Side-chain swaps in a nanobody against a bacterial universal stress protein

Target, a bacterial universal stress protein: MLEYKKILYPIDLSETSSKIIPHVKTVADKFGADIYLIFVAKVHEYYIDNEKPGEGIKKKVMKYVKENFTDIPESHVHVADGDATEEILSYIEKENVDLIVMATRGRKALDKAIFGSVAASVVRTSPVPVFFVNPFTDKFLN

Starting nanobody (VHH), numbered sequentially along the chain: DVQLQESGGGLVQAGGSLRLSCAASGSISSFSIMGWWRQAPGKEREFVARIKRSGSTYLADSVKGRFTISIDSAENTLALQMNRLKPEDTAVYYCFAYNNDFYWGQGTQVTVSS

All structures and effects on binding described here were computed, and none was tested by experiment.

(1) The R50→K mutant, altered in CDR2, was predicted to bind far less strongly than the incumbent, the best design so far and at this point the starting nanobody. The arginine had rested against target Y47 and formed a salt bridge with target D81, whereas the mutant could not be placed reliably on the target. Lysine kept the positive charge, so the loss may have reflected arginine's longer reach and its flat guanidinium group, which suits both an aromatic ring and a carboxylate.

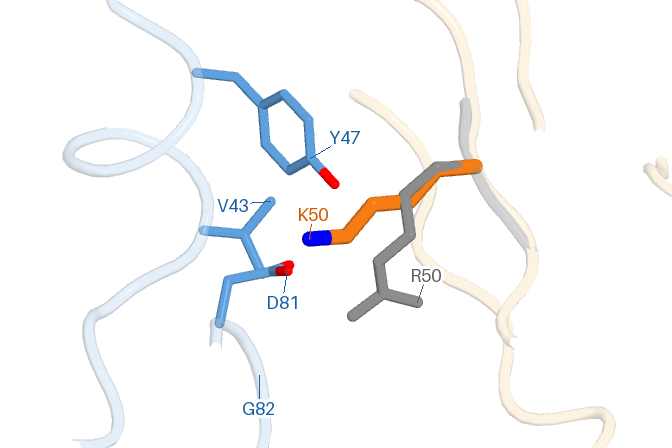
R50→K laid onto the incumbent's pose, with the old side chain in gray, the new one in orange and target V43, Y47, D81 and G82 in blue. Throughout, dashed lines are the polar contacts of just the one model drawn; the text counts only contacts that most of the models share.

(2) The S32→E mutant, altered in CDR1, was set against the incumbent, and its predicted binding was about the same. Neither serine nor glutamate made a lasting contact with the target, which probably explained why the added charge mattered little. The hydrogen bond from binder S56 to target E86 disappeared at no evident cost. The swap was not kept.

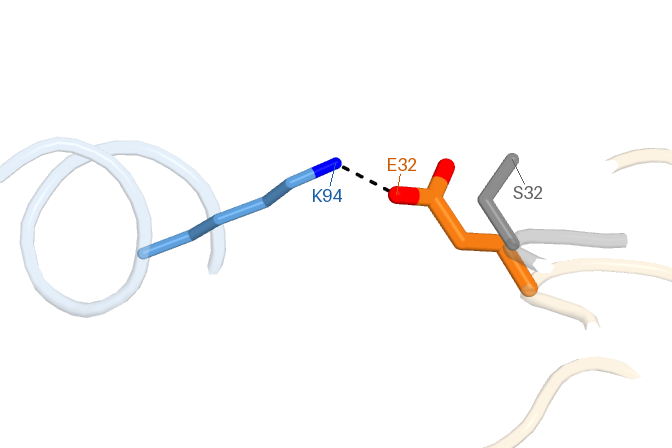
S32→E, shown with target K94.

(3) For S56→T in CDR2, the prediction was poorer binding. The serine had formed a hydrogen bond with E86 in a target helix, and the mutant had no dependable pose. Threonine retained a hydroxyl, and mutant 2 had lost this bond without harm, so the bond alone was an unlikely explanation. The extra methyl group may instead have crowded the site or disturbed the loop.

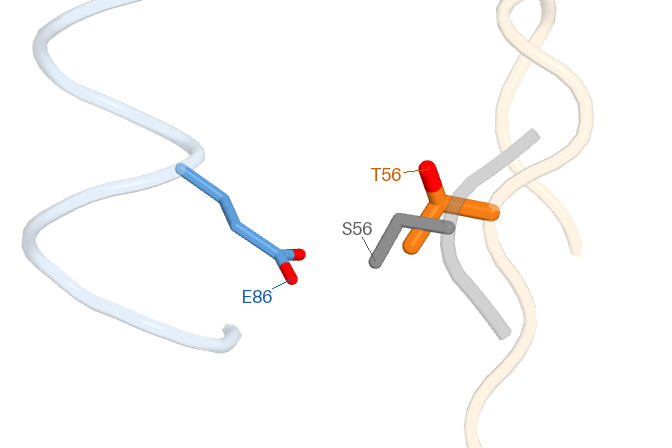
S56→T, shown with target E86.

(4) The R50→N mutant appeared in the models to bind much less strongly than the incumbent. No convincing complex was obtained. Asparagine is short and neutral, so it could not reproduce the salt bridge to target D81 and probably fell short of the ring of target Y47.

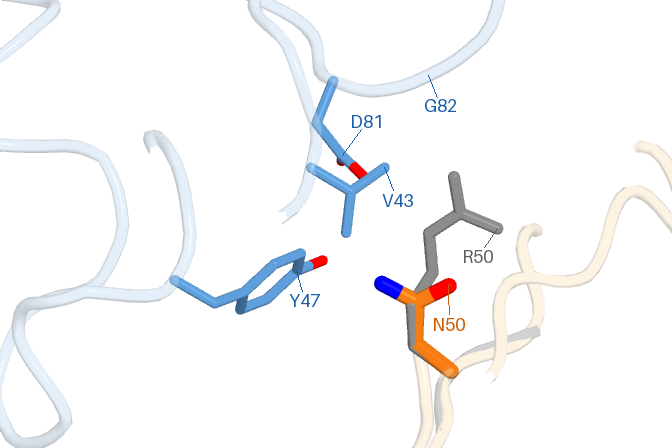
R50→N laid onto the incumbent's pose, shown with target V43, Y47, D81 and G82.

(5) The K52→F mutant, altered in CDR2, was compared with the incumbent, and its computed binding was far inferior. The binder's lysine had formed salt bridges with target D81 and E87, lain against E87 and donated a hydrogen bond to the D81 backbone. The mutant's position on the target was uncertain. A phenyl ring offers neither charge nor a hydrogen-bond donor, which presumably made it a poor partner for this acidic patch.

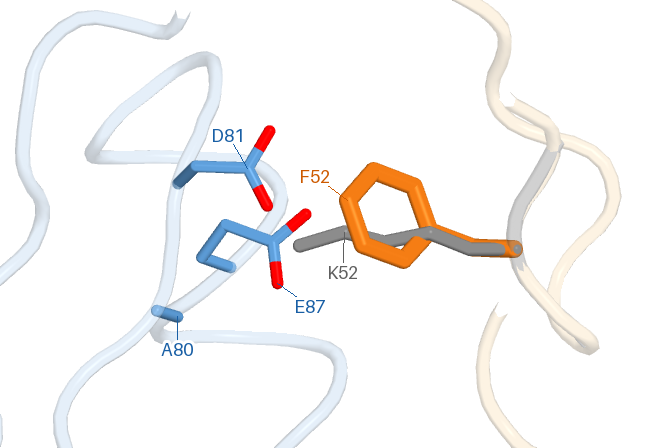
K52→F laid onto the incumbent's pose, shown with target A80, D81 and E87.

(6) The predicted result of R50→D was weaker binding. The swap put a short, negative side chain where arginine had met target Y47 and D81, and no reliable pose emerged. Repulsion from D81 was plausible, yet this mutant fell less far than the lysine and asparagine mutants. The contacts did not explain that order, and charge alone could not account for it.

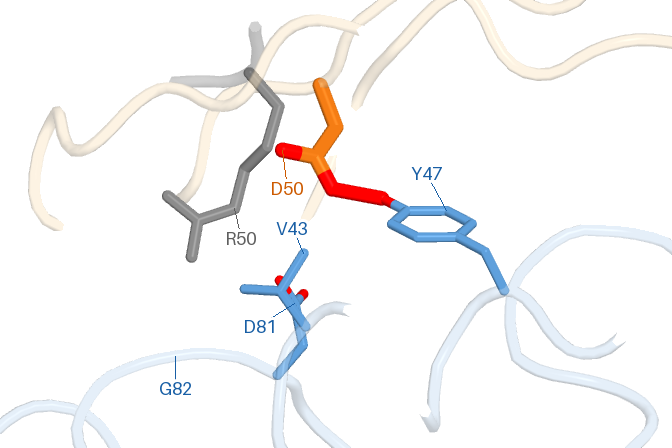
R50→D, shown with target V43, Y47, D81 and G82.

(7) The Y98→E mutant, altered in CDR3, was expected to bind less strongly than the incumbent. The tyrosine had made no persistent contact with the target, yet the glutamate mutant could not be docked with confidence. No lost contact at this position explained the result, although a new negative charge may have been unwelcome near a largely acidic target surface.

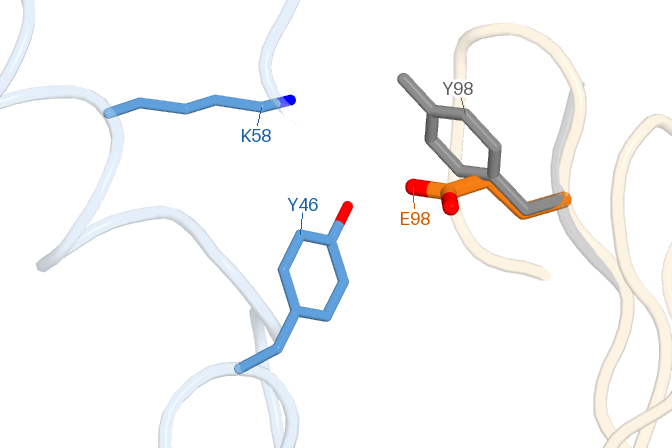
Y98→E laid onto the incumbent's pose, shown with target Y46 and K58.

(8) Against the incumbent, the modeled binding of the CDR3 mutant F96→Y was markedly inferior. The phenylalanine had packed against Y47 in a target loop, and with tyrosine the binding mode became uncertain. Since the two residues differ only by a hydroxyl, the site seemed to lack either room for that group or a polar partner to satisfy it.

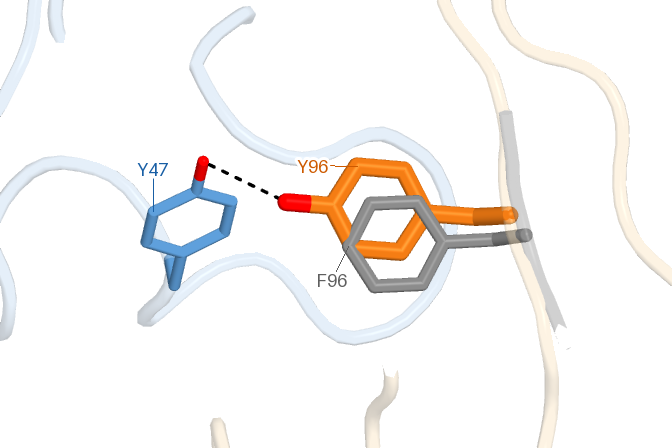
F96→Y, shown with target Y47.

(9) For K52→H, the prediction was much poorer binding. The lysine's links to target D81 and E87 gave way to a complex with no trustworthy pose. Histidine can form hydrogen bonds, but it is shorter than lysine and mostly uncharged at neutral pH. Together with the phenylalanine mutant, this suggested that the position needed a positive charge on a long, flexible side chain.

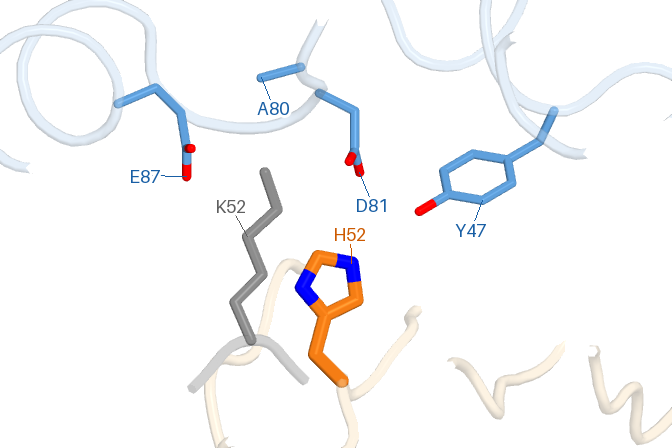
K52→H, shown with target Y47, A80, D81 and E87.

(10) The R50→Q mutant was predicted to bind far more weakly than the incumbent. It too lacked a well-defined pose. Glutamine reaches further than asparagine and can donate hydrogen bonds, but it cannot form a salt bridge. None of these replacements for arginine combined length, charge and a flat end group, the combination that apparently let it serve target Y47 and D81 together.

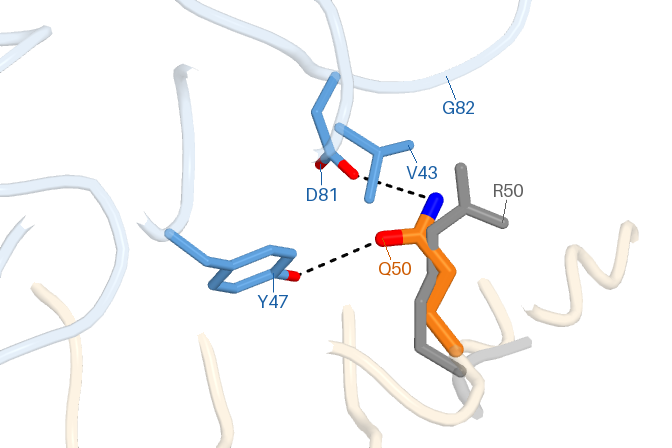
R50→Q, shown with target V43, Y47, D81 and G82.

(11) The R53→L mutant, altered in CDR2, was set against the incumbent, and its computed binding was indistinguishable. Neither side chain engaged the target consistently, but the pose moved. Binder R45 gained a salt bridge to target D49, binder R50 a hydrogen bond to target Y47, and binder Y98 a contact with target K52. Binder W37 and R45 no longer packed against target N50, and binder K52 lost its bond to the target D81 backbone. These changes may have offset one another, and the swap was not kept.

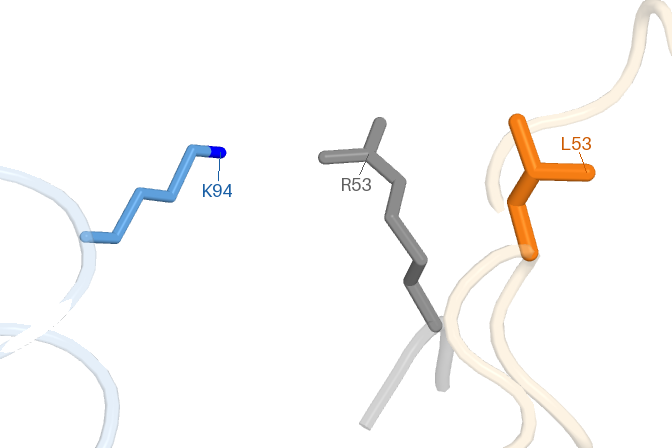
R53→L, shown with target K94.

(12) The predicted result of I33→Y in CDR1 was a large loss of binding. The isoleucine had only grazed target Y47 and D81, and the tyrosine mutant found no convincing placement. A light contact evidently did not imply spare room: the larger ring may have crowded the spot where binder R50 met those same target residues.

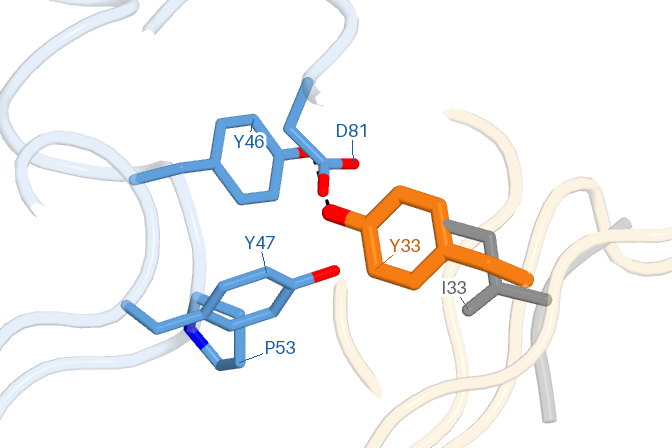
I33→Y, shown with target Y46, Y47, P53 and D81.

(13) The Y98→V mutant appeared in the models to bind more strongly than the incumbent. Unlike the tyrosine, the valine packed against P53 in the target loop, and the pose shifted. Binder framework residues W37 and R45 moved their packing from target N50 to D49, binder R50 gained a hydrogen bond to target Y47, and binder S56 lost its bond to target E86. A compact, nonpolar side chain probably fitted the proline ring better than bulky tyrosine or charged glutamate. This mutant became the incumbent, and later mutants were built with V98 in place.

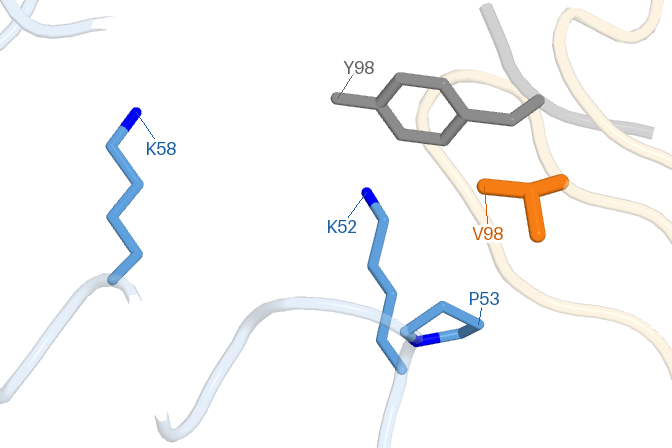
Y98→V, shown with target K52, P53 and K58.

(14) The I33→V mutant was compared with the new incumbent, and its predicted binding was inferior. The isoleucine had only brushed target Y46 and Y47, whereas the valine packed against Y47. However, binder W37 and R45 lost their packing with target D49, and binder R50 lost its hydrogen bond to target Y47. As both a larger and a smaller residue had fared worse, isoleucine may have been the right size to support the surrounding contacts.

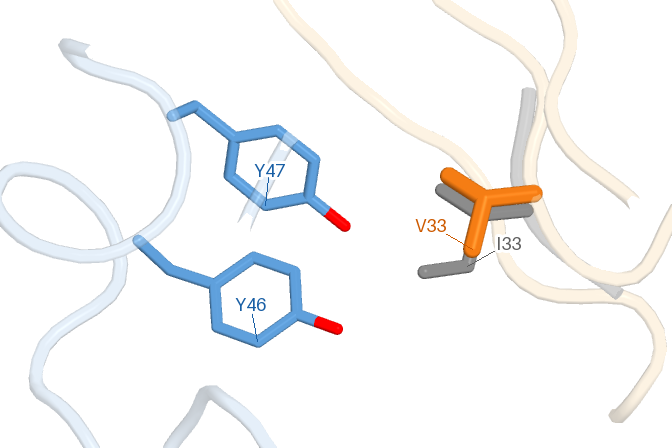
I33→V, shown with target Y46 and Y47.

(15) For F96→G, the prediction was poorer binding. Removing the ring ended this position's contact with target Y47, and the binder settled differently. Binder W37 lost target I48 and D49, and binder R45 also lost its packing with D49. In exchange, binder W37 and W104 met target P53, and R45 formed a backbone hydrogen bond with target N50. This partial compensation might explain why glycine cost less than tyrosine had.

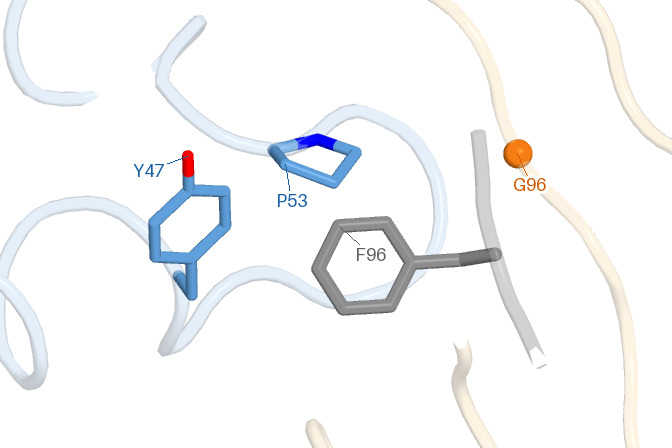
F96→G, shown with target Y47 and P53.

(16) The Y58→W mutant, altered in CDR2, was expected to bind more strongly than the incumbent. The tyrosine had packed against V43 in a target helix, and the tryptophan kept that contact while extending to target G82. The hydrogen bond from binder S56 to target E86 also returned. Glycine leaves its backbone exposed, which probably gave the broad indole ring an additional surface to lie on. This mutant, carrying both W58 and V98, became the incumbent.

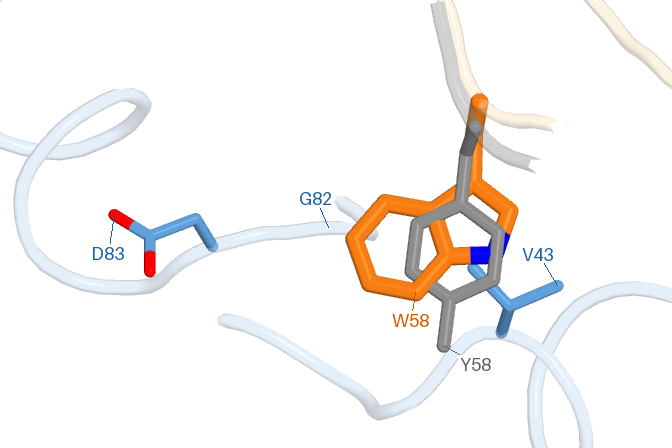
Y58→W, shown with target V43, G82 and D83.

(17) Against this incumbent, the modeled binding of the F96→I mutant was far inferior. Where phenylalanine had packed against target Y47, isoleucine made only a glancing contact with target P53. Binder R45 lost its packing with target D49, and binder F102 lost target E51. Nonpolar character alone was apparently insufficient, and the tyrosine, glycine and isoleucine mutants together pointed to a need for a flat, unsubstituted ring.

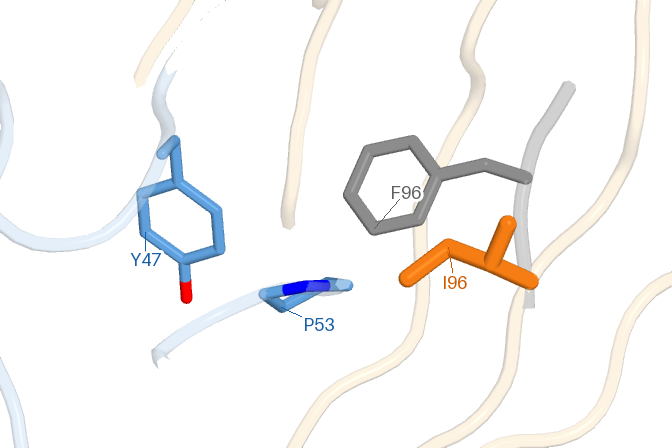
F96→I, shown with target Y47 and P53.

(18) The predicted result of V98→P was much weaker binding. The valine's contact with target P53 vanished, and the proline made no stable contact of its own. Binder W37 moved from target I48 and D49 to N50 and P53, and binder R45 no longer packed against D49. Although proline is also small and nonpolar, it restricts the backbone and removes an amide hydrogen, so it may have distorted CDR3.

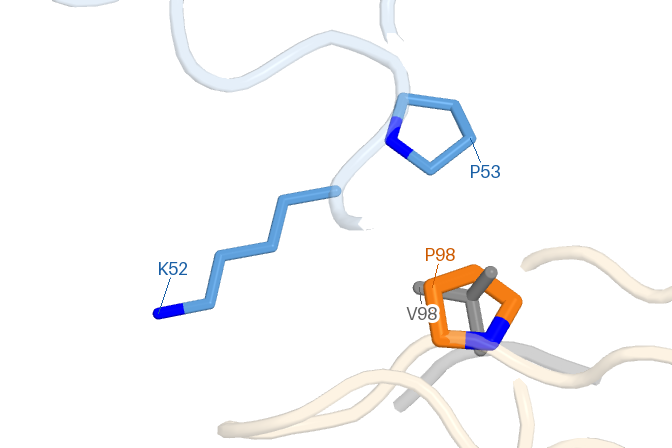
V98→P, shown with target K52 and P53.

The best design overall was mutant 16, which carried Y98→V and Y58→W. It was predicted to bind far better than the starting nanobody, although its interface was modeled with only moderate confidence.

Final nanobody: DVQLQESGGGLVQAGGSLRLSCAASGSISSFSIMGWWRQAPGKEREFVARIKRSGSTWLADSVKGRFTISIDSAENTLALQMNRLKPEDTAVYYCFAVNNDFYWGQGTQVTVSS

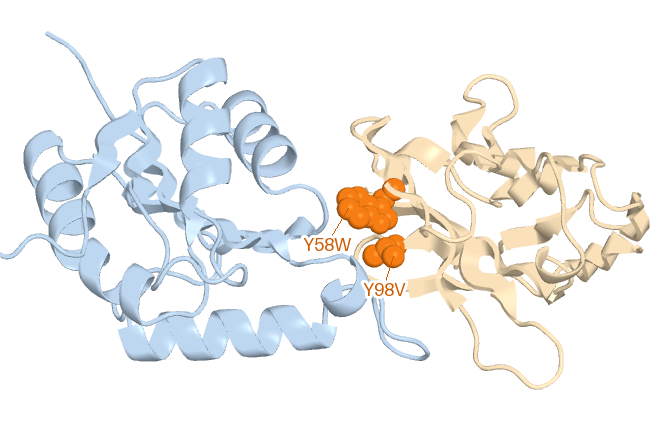
The final complex, with the target in pale blue, the binder in pale orange and the side chains changed by Y58→W and Y98→V as orange spheres.

The predictions favored a binder that enclosed target Y47 with aromatic and aliphatic side chains. In the final model, binder I33, W37, F47, R50 and F96 all packed against it, with phenylalanine preferred at 96 and isoleucine at 33. The rest of that target loop was held by the framework and CDR3. Binder W37 met target I48 and D49, binder R45 formed a salt bridge with target D49 and a hydrogen bond with target N50, binder N100 made a backbone hydrogen bond with target K52, and binder F102 covered target E51, K52 and P53. The residues at 37, 45, 47, 100 and 102 were never swapped, so their importance was inferred from contacts alone.

At the acidic patch, the predictions favored long, positive side chains in CDR2: arginine at 50 for target D81 and lysine at 52 for target D81 and E87, with a small serine at 56 beside target E86. The predicted gains came from nonpolar fit, with a compact valine at 98 against target P53 and a broad tryptophan at 58 over target V43 and G82. Binder positions 32 and 53 each tolerated the swap tried, without benefit. The changes to avoid, according to the models, were replacing R50 or K52, enlarging or shrinking I33, placing glutamate or proline at 98, and altering F96 or S56, where even an added hydroxyl or methyl group, respectively, weakened predicted binding.